# Substitutions in a minibinder against an NlpC/P60 protein

The starting design is a 66-residue helical minibinder, set against an NlpC/P60 domain-containing protein from Streptosporangiales. All structures and outcomes here are predictions rather than measurements, and real binding may differ.

Target: MGSAAPAASEERVHQASSVAREAVQHAKKQVGKPYRYGAEGPRAFDCSGLVQYAYKKAGKSISRTTYTQFDQGRSVSRSNLRPGDLVFFYSGPSHVGMYIGNGRMIHAPSSGKTIQTAKMAGYYNRQLVGARRVA

Starting design: DEEARLEVEGKLARVEGDFERQAGPSAETLRRYLRTVAEYRRTVPASQRELVDALVAELRRLVRSQ

Modelled complex:
């Protein structure tokens, strides 16, 4: 006896905070701008500079570098990601992006590339080392 | 192919992440990275060498700014 009721509808799933949603919108506005090491915006960004800039525009200060960002906020499991969560890759970690929902992130990938979205599947999924919710 | 491209991008991102952890890396450290990336260039498929060349150009710029 006792099968549970089906899970609640999508409208009852946790939603990102208003600050996190605003940060996502600000990050999206940077699509197409170039990656540059050490850059913090508005013309160019490195990976941690992009997410810092986006949160700053949303009224939240976060630290400058990937490795210090990995110590901020609270840890989030992959299954509990919400838009605005920071997602971290490689040893160190050495790369960070912003989750934007539907299995996708926005990030500044590397020299020679532009700020862009990417699916967090395959290679990126294998390289994910953690996530942080800072808002 | 997509997987090969992402692997090259990931290795380049790891090199650039190492820049981040070193506050103001020395010219010697930057030259060491440049040698490493140039050697890696020889192993990537021709279609992916433009990505490696972009990082080489960035490293050379950083060395010159010392």

Helix 1 supplies most of the interface, running from the target's Tyr123 and Arg126 past Tyr90 to Tyr35, Tyr37 and Tyr67. Helix 3 lies against the target loops bearing Tyr37, Ser111 and Lys113. Each candidate is built from and compared with the reference, the best design so far.

## Candidate 1

Helix 1 takes tryptophan in place of Glu3, methionine in place of Gly10 and threonine in place of Glu16. Glu3 forms a salt bridge with target Arg126, Gly10 grazes target Tyr90 and Tyr123, and Glu16 hydrogen-bonds to target Tyr35 and Ser111.

The candidate ranks worse. Its placement is uncertain, so lost polar contacts are only a possible explanation.

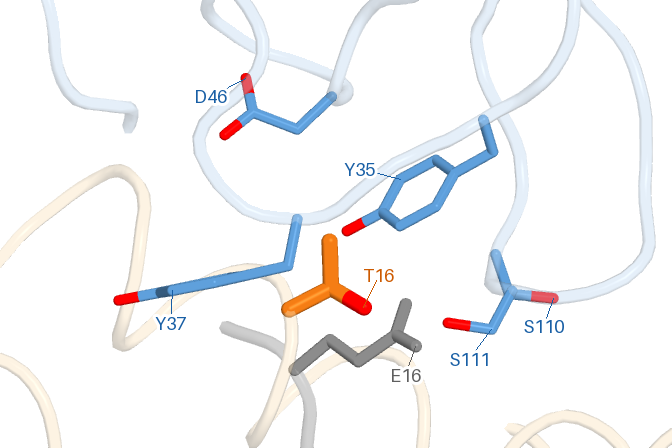
Threonine in place of Glu16, overlaid on the earlier pose near target Tyr35 and Ser111, with the old side chain gray, the new orange and the target blue. Throughout, dashed lines are the polar contacts of just the one model drawn; the description keeps to bonds found in a majority of the models.

## Candidate 2

Histidine in place of Glu3 comes with arginine in place of Leu6. The glutamate pairs with target Arg126, and the leucine rests on target Tyr123 and Tyr124.

The predicted effect is negative, and no reliable pose emerges. A charge may suit that aromatic patch poorly, though either substitution could be responsible.

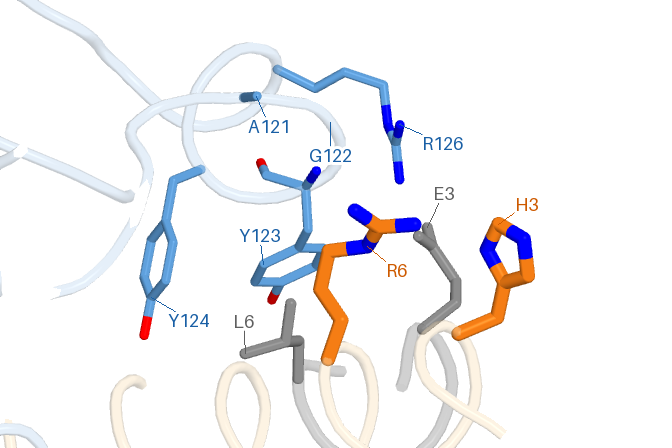
Arginine in place of Leu6 and histidine in place of Glu3, overlaid on the earlier pose near target Tyr123, Tyr124 and Arg126.

## Candidate 3

Here we have arginine in place of Glu16, alanine in place of Phe19 and isoleucine in place of Val56. Glu16 bonds to target Tyr35 and Ser111, Phe19 lies against target Tyr37, and Val56 has no lasting target contact.

The ranking is essentially unchanged, and the reference stays. Arg16 keeps the bond to target Tyr35 and reaches Tyr37, perhaps compensating for the contact Ala19 gives up.

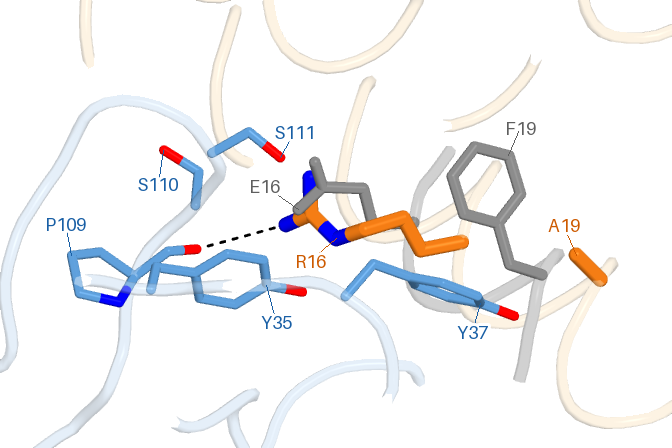
Arginine in place of Glu16 and alanine in place of Phe19, with target Tyr35 and Tyr37.

## Candidate 4

Tryptophan in place of Leu6 changes the side chain lying on target Tyr123 and Tyr124.

It underperforms in silico and cannot be placed with confidence. Since tryptophan is also hydrophobic, size or shape is the likelier problem.

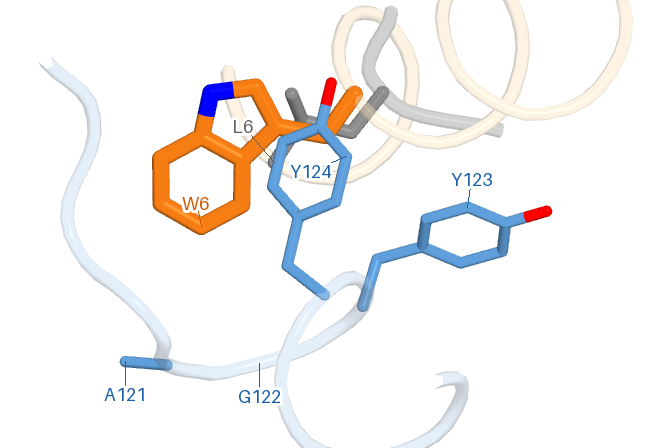
Tryptophan in place of Leu6, beside target Tyr123 and Tyr124.

## Candidate 5

Helix 3 takes phenylalanine in place of Leu55, which only brushes target Ser111.

This ranks better and becomes the reference. Phe55 still just brushes that serine, while binder Glu20 gains contact with target Tyr67 and binder Glu16 loses its bond to target Ser111. These shifts do not clearly explain the gain.

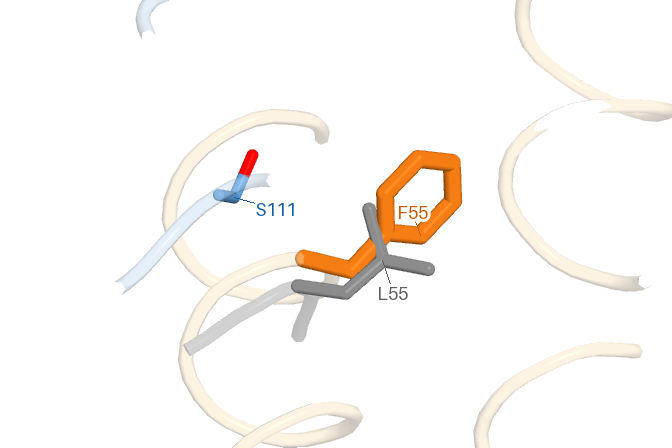
Phenylalanine in place of Leu55, near target Ser111.

## Candidate 6

Isoleucine in place of Val15 accompanies leucine in place of Phe19. Only the phenylalanine has a steady partner, target Tyr37.

The pair outperforms the reference in silico by a wide margin, and both are kept. Ile15 stays off the target and Leu19 only skims the tyrosine. Better packing within the binder is conceivable, but the contacts give no answer.

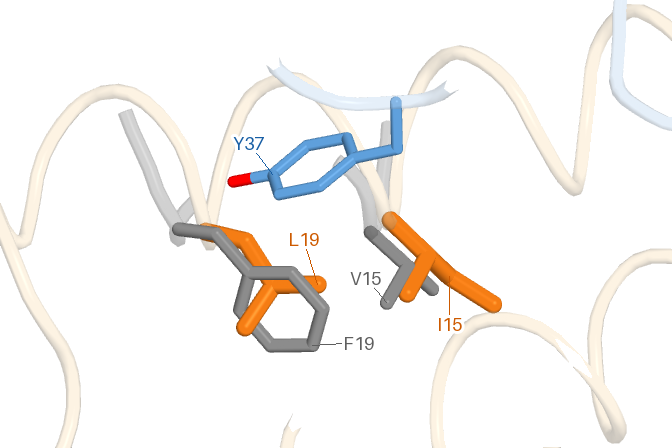
Leucine in place of Phe19 and isoleucine in place of Val15, with target Tyr37.

## Candidate 7

The substitutions are arginine in place of Glu7, which leans on target Tyr123, and lysine in place of Pro25, a loop residue without a steady target contact.

The predicted effect is positive, so both carry forward. Arg7 stays on the same tyrosine, and Lys25 grazes target Tyr37. Arginine's flat, charged end may suit the ring, or the loop may benefit from losing proline.

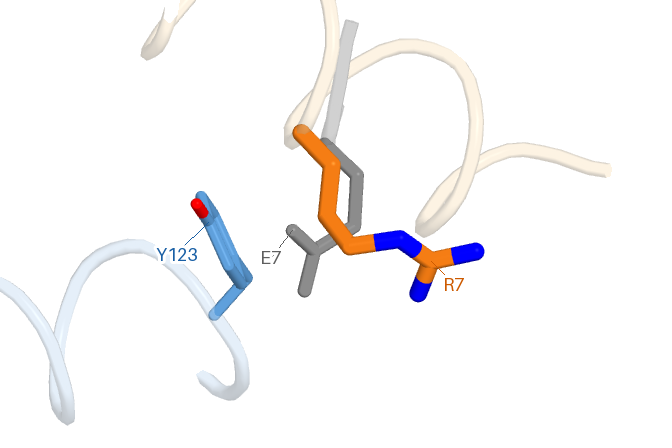
Arginine in place of Glu7, beside target Tyr123.

## Candidate 8

This candidate has tryptophan in place of Arg5, phenylalanine in place of Glu16 and tryptophan in place of Glu20. Arg5 sits near the like-charged target Lys113, Glu16 bonds to target Tyr35 and touches Tyr37, and Glu20 meets target Thr65.

It ranks far worse, with no dependable pose. The bulky rings may crowd the target's loops, and phenylalanine cannot supply glutamate's hydrogen bond.

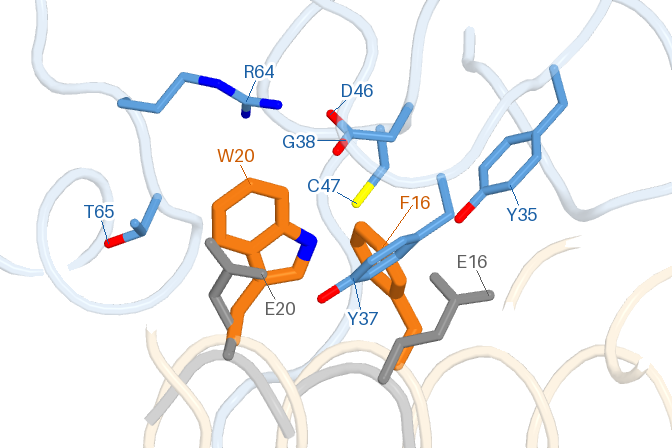
Phenylalanine in place of Glu16 and tryptophan in place of Glu20, with target Tyr35, Tyr37 and Thr65.

## Candidate 9

Tyrosine in place of Ala13 enlarges a side chain that sits against target Tyr90.

The candidate underperforms in silico. Tyr13 reaches target Ser94 and hydrogen-bonds to target His95 and the Pro109 backbone, but binder Arg14, Glu16 and Leu51 lose contacts, and binder Arg61 nears the like-charged target Arg36. The ring may gain its partners by displacing the rest of the binder.

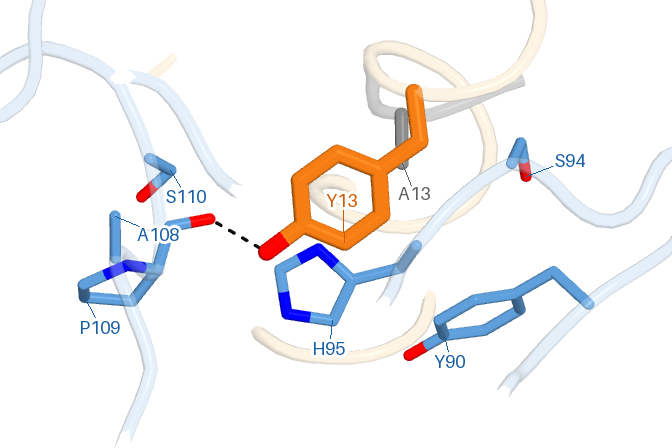
Tyrosine in place of Ala13, among target Tyr90, Ser94, His95 and Pro109.

## Candidate 10

Helix 1 takes asparagine in place of Gly17, which lightly touches target Ser94.

It ranks better and is retained. Asn17 settles against that serine, plausibly filling a small gap, and replacing a flexible glycine may also steady the helix.

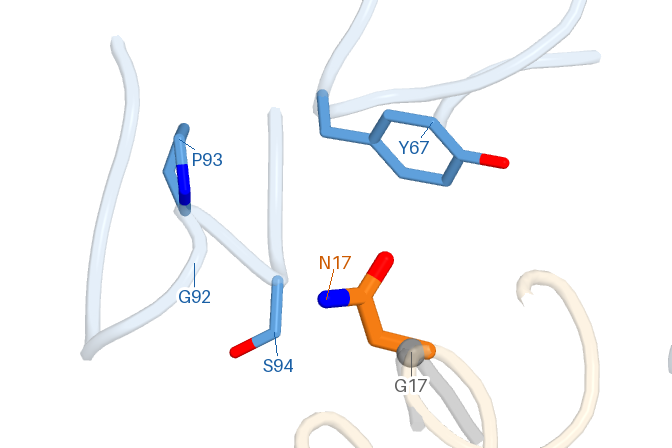
Asparagine in place of Gly17, near target Tyr67 and Ser94.

## Candidate 11

Serine in place of Ala13 joins asparagine in place of Arg14 and tyrosine in place of Phe55. In the reference, Ala13 touches target Tyr90 and Ser94, Arg14 also meets that tyrosine, and Phe55 now rests on target Tyr37.

The predicted effect is strongly negative. Ser13 keeps alanine's partners, Asn14 trades target Tyr90 for a hydrogen bond to Ser94, and Tyr55 moves to target Ser111. Lost packing against the tyrosines is a plausible cause.

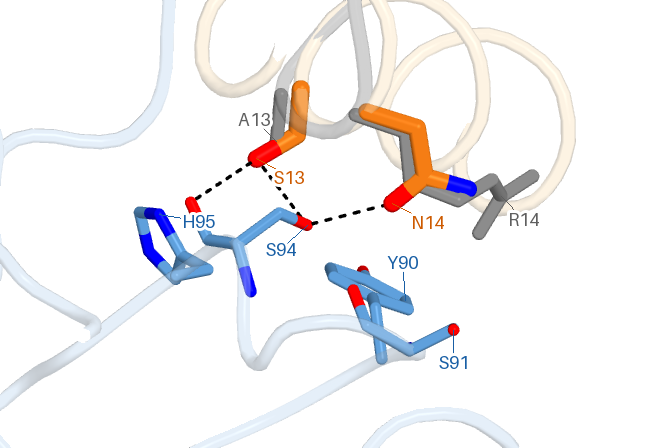
Serine in place of Ala13 and asparagine in place of Arg14, with target Tyr90 and Ser94.

## Candidate 12

The single substitution is phenylalanine in place of Glu9, which currently lies against target Ser110.

It ranks worse. The ring also spreads onto target Pro109 and Lys113, while binder Leu51 loses that lysine and binder Arg61 approaches target Arg36. Accommodating it seems to cost more than it returns.

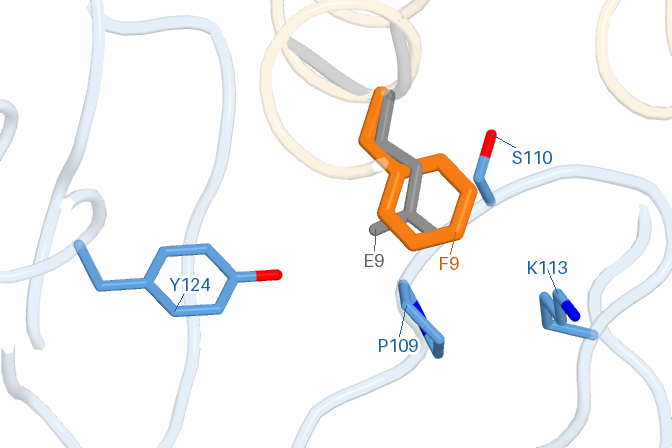
Phenylalanine in place of Glu9, with target Pro109, Ser110 and Lys113.

## Candidate 13

Next come asparagine in place of Arg7, methionine in place of Leu19 and phenylalanine in place of Lys25. Arg7 lies on target Tyr123, while Leu19 now presses on target Tyr37 and Lys25 skims it.

This underperforms heavily in silico. Asn7 hydrogen-bonds to target Tyr123, Met19 keeps leucine's contact, and Phe25 has no steady partner. Binder Glu20 and Phe55 both lose their hold on target Tyr37, and like charges draw together, which may explain the drop.

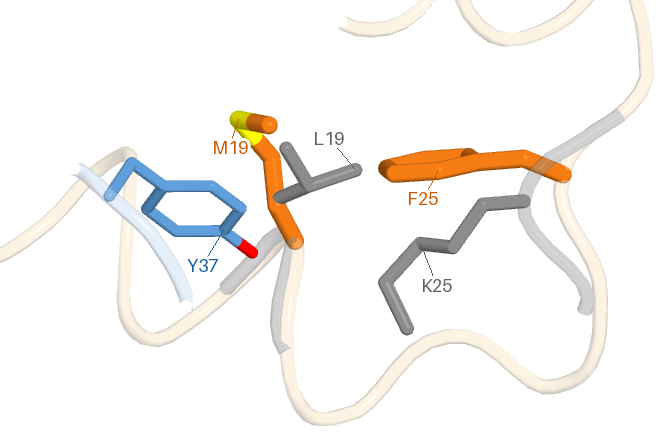
Methionine in place of Leu19 and phenylalanine in place of Lys25, with target Tyr37.

## Candidate 14

Phenylalanine in place of Glu9 is paired with aspartate in place of Gln22. Glu9 touches target Ser110, and Gln22, in a loop, has no regular target partner.

The predicted effect is negative. Phe9 again covers target Pro109, Ser110 and Lys113, Asp22 stays clear, and binder Phe55 leaves target Tyr37. Given its result alone, Phe9 is the likelier cause.

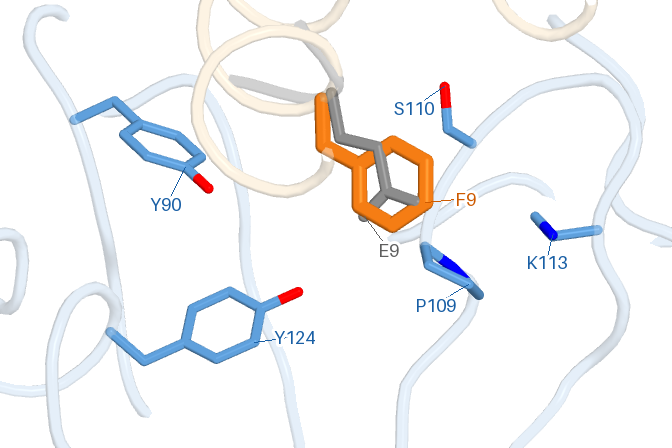
Phenylalanine in place of Glu9, among target Tyr90, Pro109, Ser110 and Lys113.

## Candidate 15

The binder takes glutamate in place of Arg5, glutamate in place of Ala38 and proline in place of Leu51. Arg5 sits near target Lys113, Leu51 lies against that lysine, and Ala38, on helix 2, is off the interface.

The candidate outperforms the reference in silico, and all three are adopted. Glu5 forms a salt bridge with the lysine, Pro51 only grazes its loop, and Glu38 finds no target partner. Binder Glu9 gains hydrogen bonds to target Tyr90 and Tyr124. Turning repulsion into attraction is an appealing explanation, though the charge reversal is not tested alone.

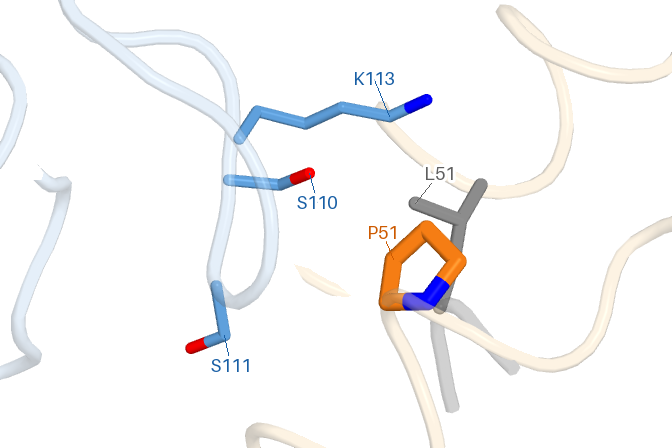
Proline in place of Leu51, near target Ser110, Ser111 and Lys113.

## Candidate 16

Phenylalanine in place of Glu3 comes with isoleucine in place of Arg14 and glutamate in place of Leu62. Glu3 touches target Tyr123 and pairs with Arg126, Arg14 skims target Tyr90, Ser91 and Ser94, and Leu62 rests on target Tyr37.

The combination ranks worse. Ile14 sits more firmly on target Tyr90 and Ser91, but Phe3 keeps only the tyrosine contact and Glu62 hardly reaches target Tyr37. The lost salt bridge and leucine packing probably outweigh the gain.

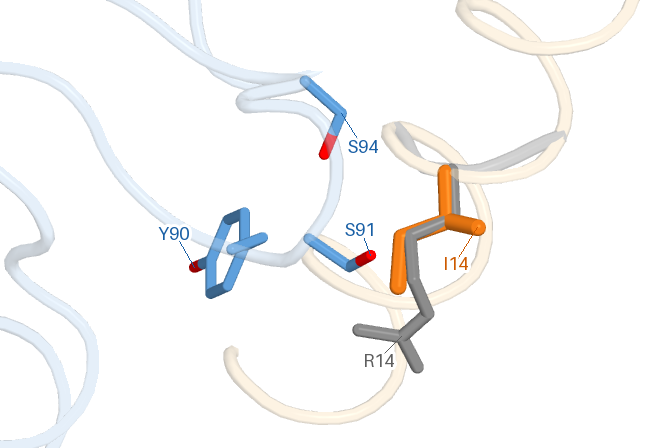
Isoleucine in place of Arg14, with target Tyr90, Ser91 and Ser94.

## Candidate 17

Helix 1 takes proline in place of Leu6, alanine in place of Arg14 and aspartate in place of Glu16. Leu6 lies on target Tyr123 and Tyr124, Arg14 brushes the target's Tyr90 region, and Glu16 bonds to target Tyr35 while touching it and Tyr37.

This ranks far worse. Pro6 keeps both tyrosines and adds a backbone hydrogen bond to target Tyr90, Ala14 grazes target Ser94, and Asp16 keeps the bond to target Tyr35 but no longer lies against it. With so much contact preserved, proline straining the helix is a reasonable suspicion.

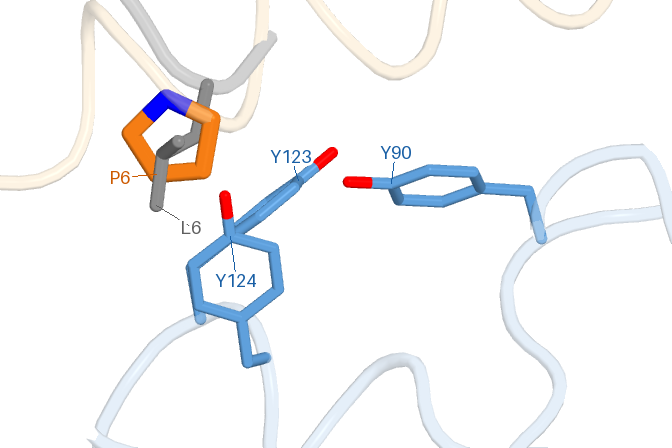
Proline in place of Leu6, with target Tyr90, Tyr123 and Tyr124.

## The resulting design and what the target favors

Candidate 15 is the best overall and ranks far better than the start. It carries the substituted residues Glu5, Arg7, Ile15, Asn17, Leu19, Lys25, Glu38, Pro51 and Phe55.

Final design: DEEAELRVEGKLARIENDLERQAGKSAETLRRYLRTVEEYRRTVPASQREPVDAFVAELRRLVRSQ

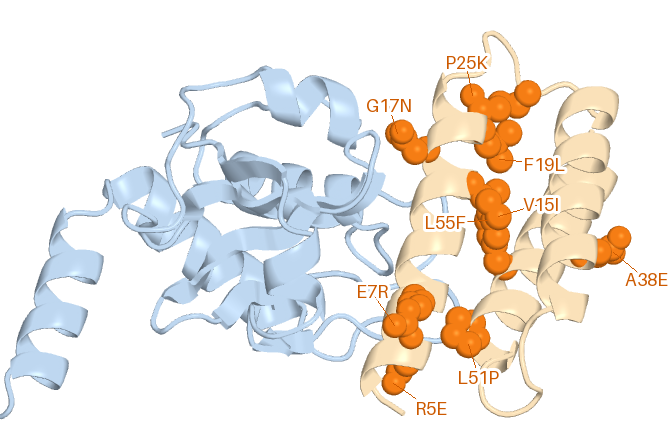
The final complex, with the target pale blue, the binder pale orange and side chains that differ from the start as orange spheres.

The predictions favor a binder that covers the target's tyrosines. On helix 1, that means leucine at position 6 against target Tyr123 and Tyr124, arginine beside it at 7, a small alanine at 13 against target Tyr90, and asparagine at 17 against target Ser94. Hydrophobic side chains at binder positions 19, 55 and 62 gather around target Tyr37, whose backbone bonds to binder Glu58.

Around this packing, the favored design places glutamates at 3 and 5 opposite target Arg126 and Lys113, and another at 9 bonding to target Tyr90 and Tyr124. Binder position 16 appears to suit a long polar side chain that reaches target Tyr35.

The predictions disfavor large rings at binder positions 6, 9 and 13, even where they add contacts. Less certainly, they also argue against proline or arginine at 6, and against shifts that bring binder Arg61 toward target Arg36.